Client: An arginine on one of the target's loops sits at the binding site of this phytocyanin domain-containing protein from Vigna. I have an 80-residue minibinder for it.

The target sequence is: MLVLCSDMAHATNYVVGGRDGWSTNASSWSGKVFKTGDKLLFVYDATKHNVVVVDQGGYNSCSAPAGSKTYQTGHDYIQLLKGLSYFISSFPGDCQAGTKFSCTAL

The starting binder is: MTEAEVLAALRRIPRSSRPKVLLNRLYFRLREAGQPDLQAYALRRMETDPDLRRRFGDSLIDLFRFMVENYGRSAADANQ

Here is the predicted structure of the unmutated complex.
Amino acid sequence: MLVLCSDMAHATNYVVGGRDGWSTNASSWSGKVFKTGDKLLFVYDATKHNVVVVDQGGYNSCSAPAGSKTYQTGHDYIQLLKGLSYFISSFPGDCQAGTKFSCTAL
Amino acid sequence: MTEAEVLAALRRIPRSSRPKVLLNRLYFRLREAGQPDLQAYALRRMETDPDLRRRFGDSLIDLFRFMVENYGRSAADANQ
């Protein structure tokens, strides 16, 4: 058998909000479509933001139930699963001001 | 940008109140200007200059290395 190099499809890495990072402008990029396995990088000042994984209801209401998966490192890597994903900052007023992001991974 | 401007930025960023934010901005500034040689230069200086390595620490250097080596993209580039 020939030895084949593994040419696994590499996940594409995206910085949420690009140059602005995870900020009040993040919501303007919501609704983008990615591929399952793509990774999102959230870069931010952790004294002003966090990243909370929520469902659609929590996204729309800017609320996170107790026990929601929460990241606070200032550079969080989150691999996308197939389907809809929703992220907010739970810092007071932050999600309402636009620090939220939604996407679909196909 | 020039190498001198990149080095000046590298000296300012770890002293700032928001080093991760400013490092992310430096990355995208160089990417949008089409200057991958300066991205590589910046990373090399962070890794090999003892003063910069100490001030950035492993966490920030790893972040920048990840971005440079993995061609970090804006989420706005999705579907392109």

How do they meet?

Consultant: That arginine, the target's Arg19, faces the binder's second helix. The binder's fifth helix lies against the target's Leu41, His75 and Tyr77, and its tail runs alongside Asn13 to Val15. Every structure and binding outcome here is computed, with nothing measured.

Client: What does F66E do, in the fifth helix?

Consultant: Computed binding goes up, making this the best design so far. The binder's Phe66 packs against the target's Asn13, Leu41 and Tyr77, while glutamate keeps only Tyr77. Elsewhere, binder Val21 reaches target Asp45 and binder Tyr71 reaches Tyr77, which may compensate.

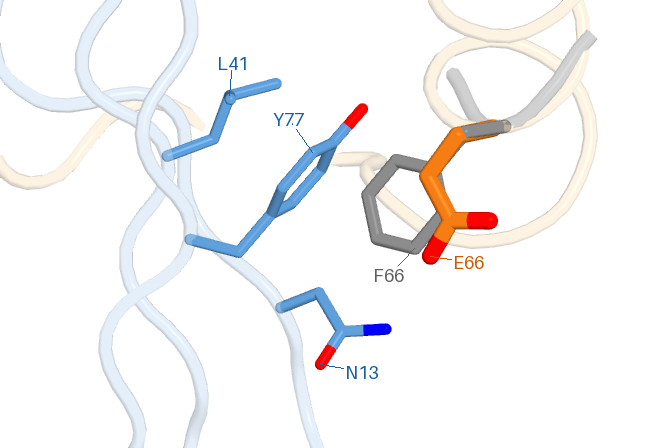
F66E beside target Asn13, Leu41 and Tyr77, with the old side chain gray, the new one orange and target residues blue. The close-ups each come from a single predicted structure, whose polar contacts are dashed; the description keeps to bonds found in a majority of the models.

Client: With Glu66 kept, what about F28H and R29Y in the second helix?

Consultant: This is a far poorer predicted binder, with no reliable placement. The binder's Phe28 covers the target's Val15, Gly18 and Arg19, whereas its Arg29 only grazes Arg19. A smaller, more polar ring may cover that patch badly, but either substitution could be responsible.

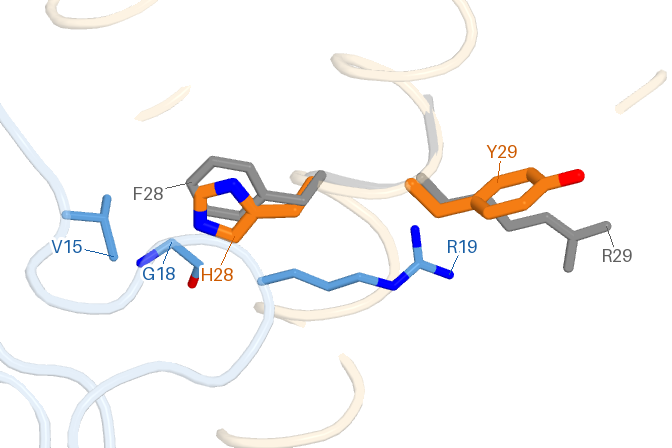
F28H and R29Y overlaid on the earlier pose, near target Val15, Gly18 and Arg19.

Client: And R18L, K20W and N24D together?

Consultant: Computed binding drops sharply, and the pose becomes uncertain. The binder's Lys20 hydrogen-bonds to the target's His75 and Thr73 backbone, and its Asn24 to the backbone of Gly18 and Arg19. Bulky tryptophan and aspartate, which lacks a side-chain donor, could disrupt these bonds. Binder Arg18 also loses its charge, so the causes are entangled.

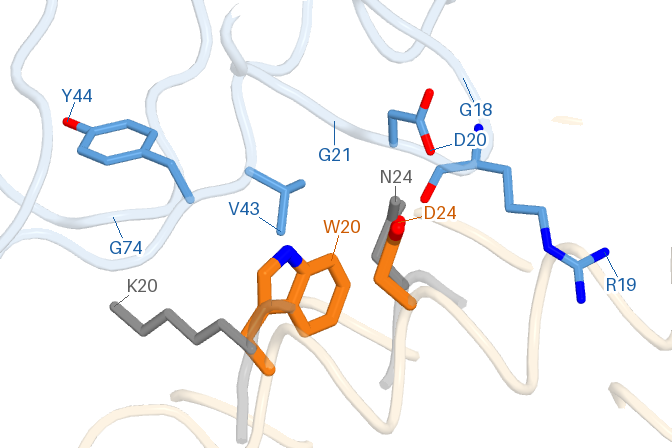
K20W and N24D overlaid on the earlier pose, near target Gly18, Arg19, Val43 and Gly74.

Client: How does S74L fare, in the tail?

Consultant: It is a poorer predicted binder. The binder's Ser74 brushes the target's Tyr14, Val15, Gly18 and Trp29. Leucine rests on Asn13 instead, and binder Arg73 loses its packing on Tyr14, suggesting that the larger side chain displaces the tail.

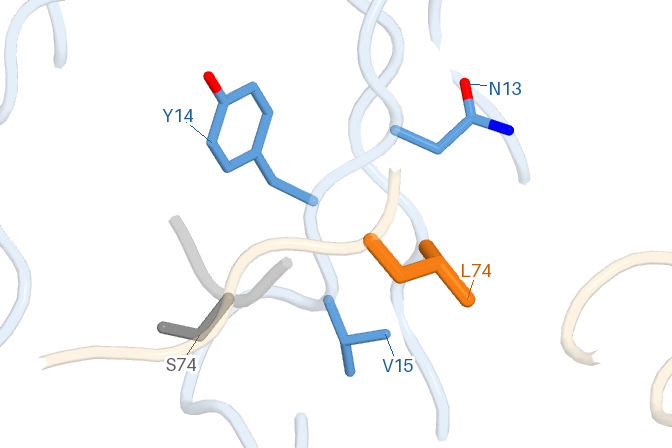
S74L near target Asn13, Tyr14 and Val15, with the old binder overlaid on the new pose.

Client: What about L63F with E66F?

Consultant: Computed binding goes down a long way. Phe63 keeps leucine's contacts with the target's Leu41 and His75 and adds Val43. Phe66 reaches Asn13 and Tyr77, but binder Tyr71 leaves Tyr77. Two rings about a helical turn apart may crowd each other.

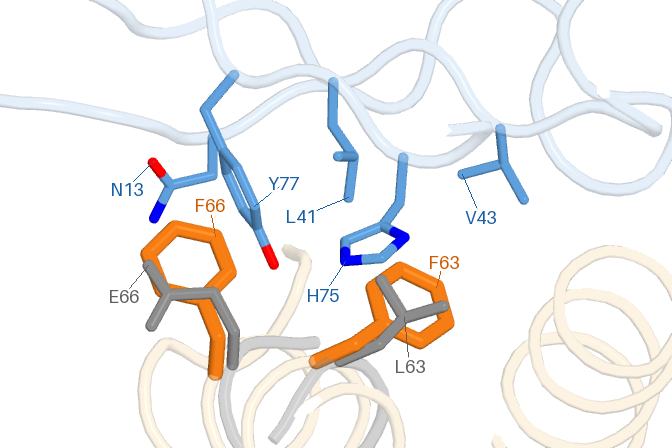
L63F and E66F with target Asn13, Leu41, Val43, His75 and Tyr77.

Client: And K20I, F28G and N79Q?

Consultant: The mutant is a much poorer predicted binder. Ile20 packs on the target's Val43 and His75 without lysine's hydrogen bonds, and Gly28 has no ring to cover Val15. In the tail, Gln79 loses asparagine's hydrogen bond to the target's Val33 backbone. Any of these losses could matter.

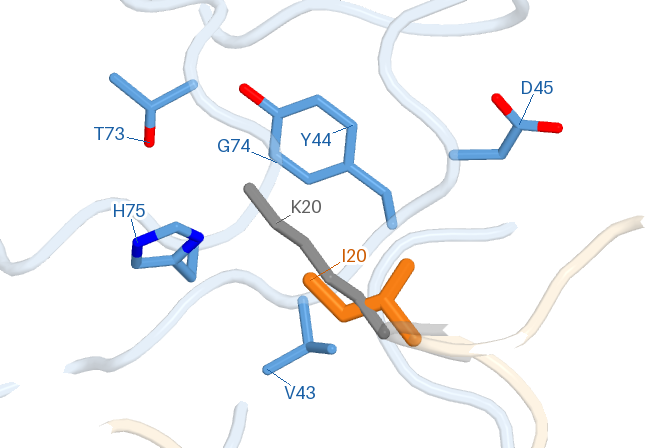
K20I near target Val43, Thr73, Gly74 and His75.

Client: What happens with R18I, E66F and N70Q?

Consultant: Computed binding goes down. Ile18 packs on the target's Asp45, and Phe66 regains Asn13 and Leu41. However, Gln70 merely touches Asn13 where Asn70 has a backbone hydrogen bond, and binder Arg73 and Ala78 leave target Tyr14. A loosened tail may outweigh the added packing.

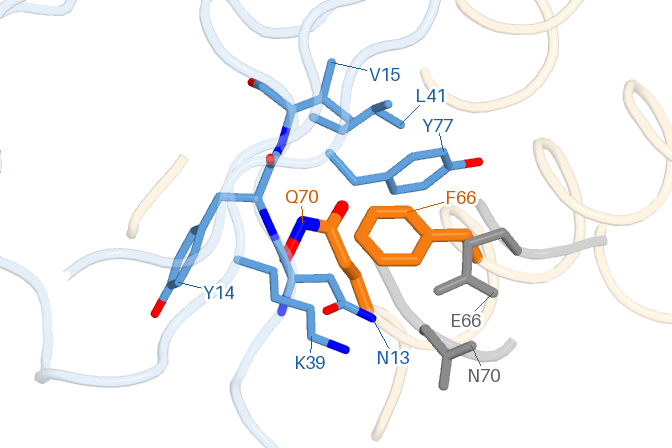
E66F and N70Q near target Asn13, Tyr14, Leu41 and Tyr77.

Client: What about R18L alone?

Consultant: It makes a far poorer predicted binder. Arg18, in a binder loop, scarcely touches the target's Asp45, while leucine packs against it, so contact alone doesn't explain this. Arginine may attract the acid at a distance, which a nonpolar side chain cannot.

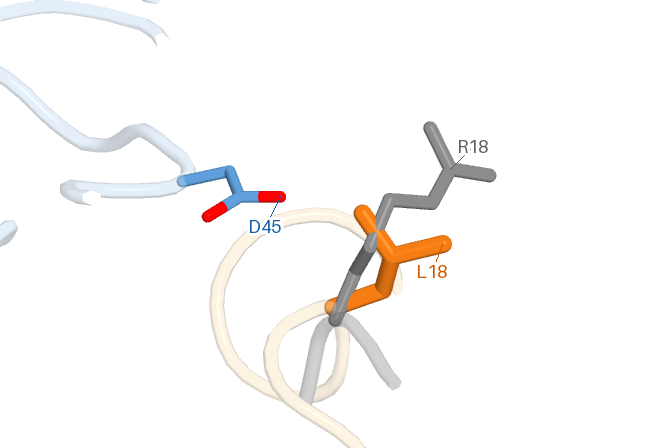
R18L beside target Asp45.

Client: And F28R with E32K?

Consultant: Computed binding falls steeply, with no dependable pose. The binder's Glu32 forms a salt bridge with the target's Arg19, on which Phe28 also packs. Making both positions positive probably repels that arginine.

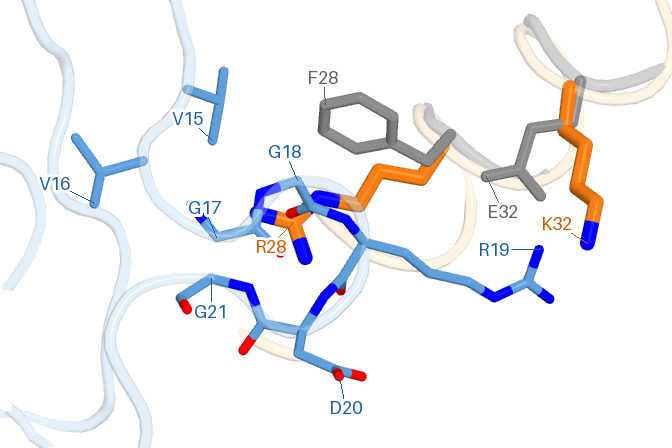
F28R and E32K overlaid on the earlier pose, near target Val15, Gly18 and Arg19.

Client: How about R25F with F28K?

Consultant: This is a much poorer predicted binder, and its position is unresolved. The binder's Arg25 only skims the target's Arg19. A ring at 25 apparently cannot make up for replacing the one at 28 with a positive charge, though neither substitution is isolated.

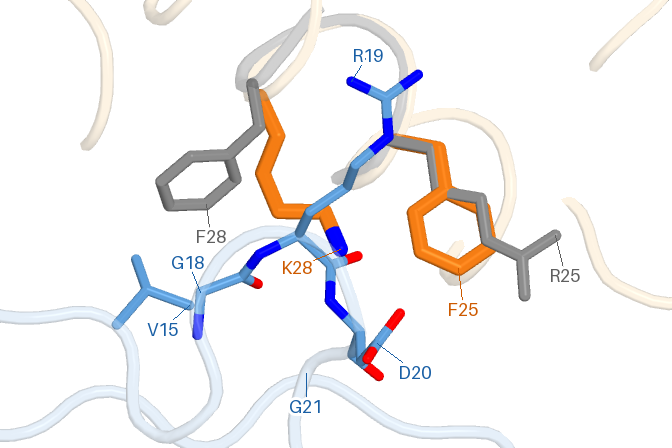
R25F and F28K overlaid on the earlier pose, near target Val15, Gly18 and Arg19.

Client: What do E32R and N79Q do?

Consultant: Computed binding goes far down, and no trustworthy complex emerges. Arg32 replaces the salt-bridge partner of the target's Arg19 with a like charge. The longer Gln79 may also disturb asparagine's contacts with target Lys32 and Val33.

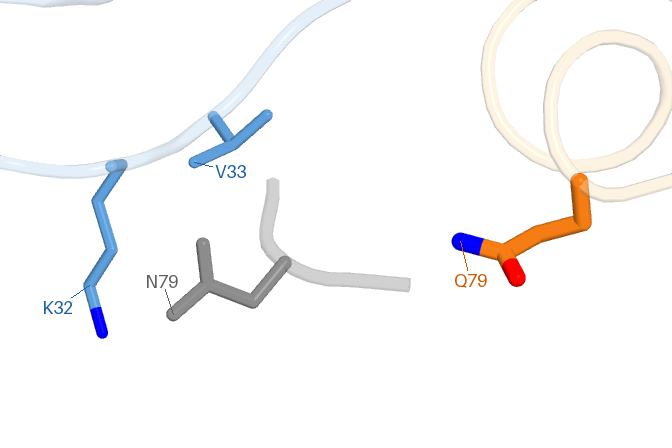
N79Q overlaid on the earlier pose, beside target Lys32 and Val33.

Client: And F28E, Y71L and A75R?

Consultant: The result is a far poorer predicted binder, without a clear pose. Glu28 could attract the target's Arg19 but gives up the ring. Binder Tyr71 packs across target Asn13 to Val15, Leu41 and Tyr77, and leucine offers less surface. Binder Ala75 pairs with the target's Val15 backbone, where arginine may be too bulky.

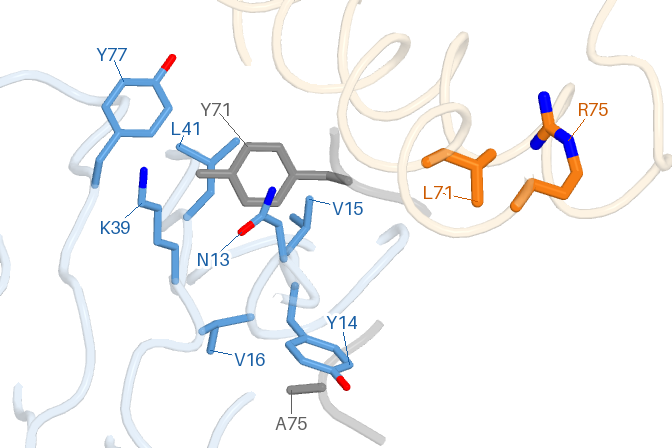
Y71L and A75R overlaid on the earlier pose, near target Asn13, Val15, Leu41 and Tyr77.

Client: What does K20S do by itself?

Consultant: Computed binding goes down sharply. Serine loses the hydrogen bonds to the target's Thr73 and His75 and hardly reaches Gly74. Polarity alone seems insufficient, so lysine's length and charged tip probably matter.

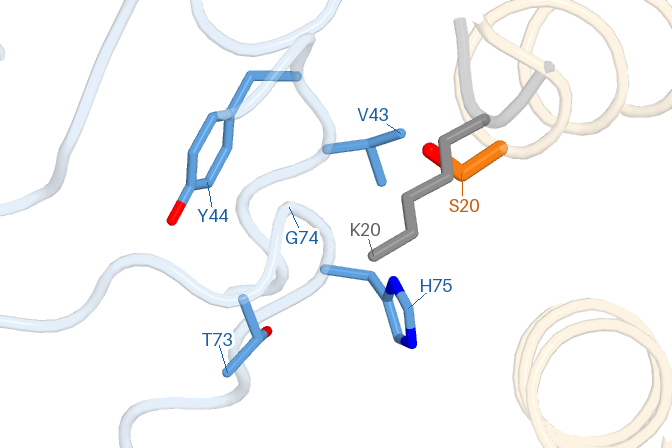
K20S near target Thr73, Gly74 and His75.

Client: And E32M by itself?

Consultant: It is a much poorer predicted binder, and cannot be placed with confidence. Methionine is similar in size to glutamate but neutral, which points to the salt bridge with the target's Arg19 as an anchor.

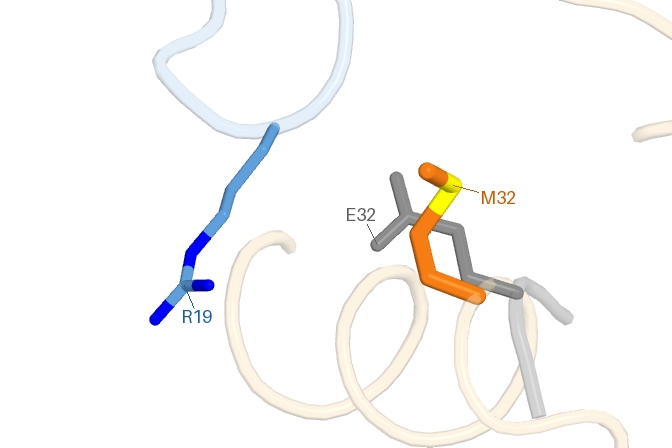
E32M overlaid on the earlier pose, beside target Arg19.

Client: What about G72P with S74D, in the tail?

Consultant: Computed binding goes up, and this becomes the best design so far. Gly72 just grazes the target's Asn13, whereas proline packs along Thr12 to Val15. Asp74 meets target Gly18, and binder Arg73 gains a backbone hydrogen bond with Asn13, although binder Tyr71 pulls away. Proline may stiffen the tail for strand pairing, but the pair shares the credit.

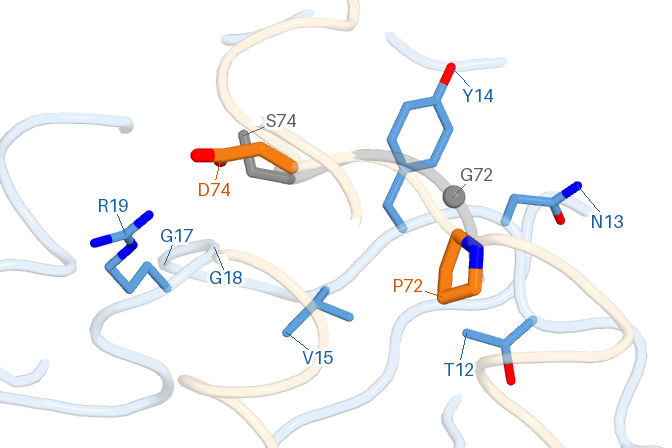
G72P and S74D along target Thr12 to Val15 and Gly17 to Arg19.

Client: Keeping those, how does E66K fare?

Consultant: It gives a poorer predicted binder. In the best design so far, Glu66 now hydrogen-bonds to the target's backbone from His10 to Thr12 and to the Thr12 side chain. Lysine cannot accept such bonds and keeps only the Tyr77 contact.

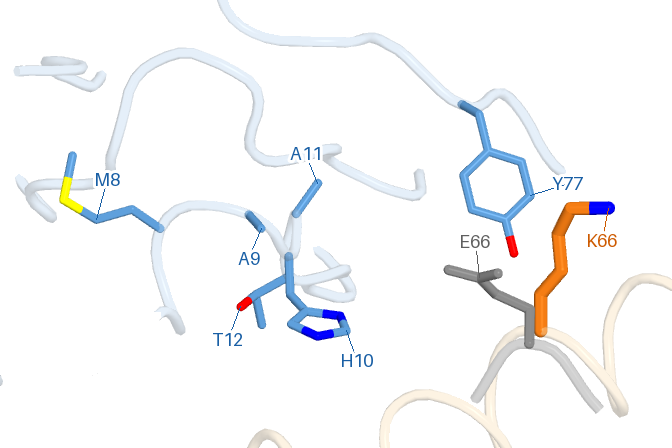
E66K near target His10, Ala11, Thr12 and Tyr77.

Client: And R31K, E66F and Y71N?

Consultant: This is a better predicted binder, and all three carry forward. Phe66 trades glutamate's hydrogen bonds for packing on the target's Asn13, Leu41 and Tyr77, and binder Gln80 reaches target Lys32. Positions 31 and 71 make no lasting target contact before or after. Since the earlier mutants restoring Phe66 fare worse, its value may depend on its surroundings.

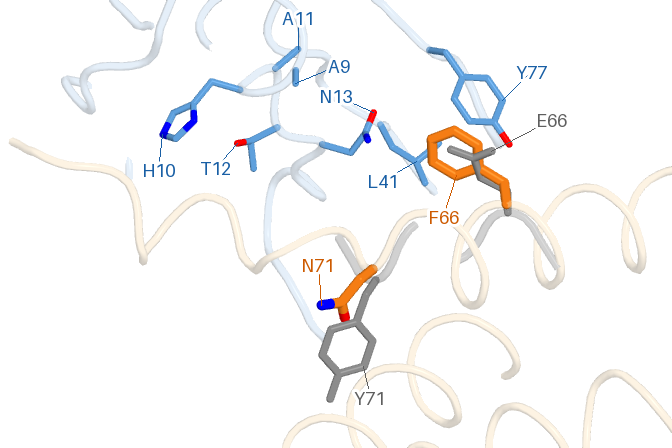
E66F and Y71N near target Thr12, Asn13, Leu41 and Tyr77.

Client: What does A76G do?

Consultant: Computed binding is essentially unchanged, so Ala76 stays. Glycine loses the packing on the target's Trp29 but keeps the backbone hydrogen bond to Lys32, suggesting that the methyl group adds little.

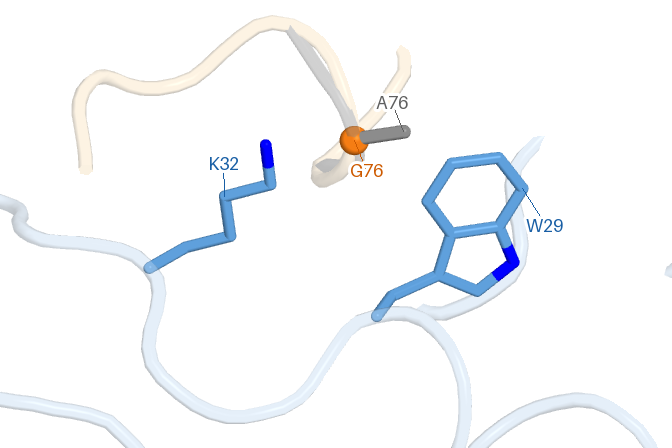
A76G beside target Trp29 and Lys32.

Client: Which design is best overall?

Consultant: The one carrying R31K, Y71N, G72P and S74D, with Phe66 restored. It is a far better predicted binder than the start, with a confidently modelled interface.

Its sequence is: MTEAEVLAALRRIPRSSRPKVLLNRLYFRLKEAGQPDLQAYALRRMETDPDLRRRFGDSLIDLFRFMVENNPRDAADANQ

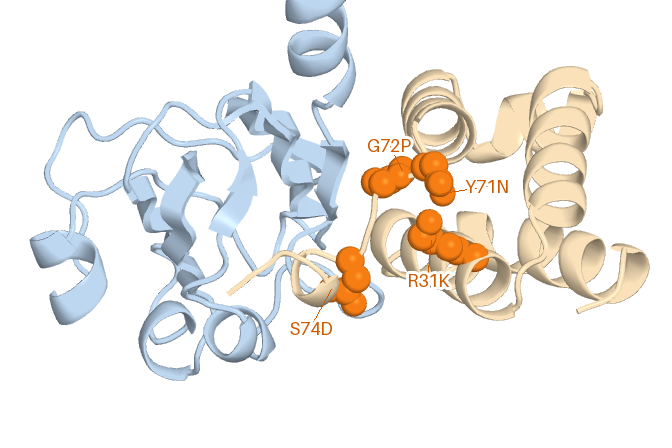
The final complex, with the target pale blue, the binder pale orange and side chains that differ from the start as orange spheres.

Client: So what does this target want from a binder?

Consultant: The predictions favor an acid at binder position 32 to pair with the target's Arg19, lysine at 20 to reach Thr73 and His75, and arginine at 18 near Asp45. They also support keeping Phe28 over the target's Val15, Gly18 and Arg19, Asn24 for backbone hydrogen bonds, and Leu63 against Leu41, though these change only alongside other substitutions.

The binder's tail does best pairing backbone to backbone with the target's Asn13, Val15 and Val33, with Pro72 and Asp74 together. Position 66 takes phenylalanine or glutamate, depending on context. The predictions disfavor lysine at 66, leucine at 18 or 74, a short side chain at 20, and a neutral or positive one at 32.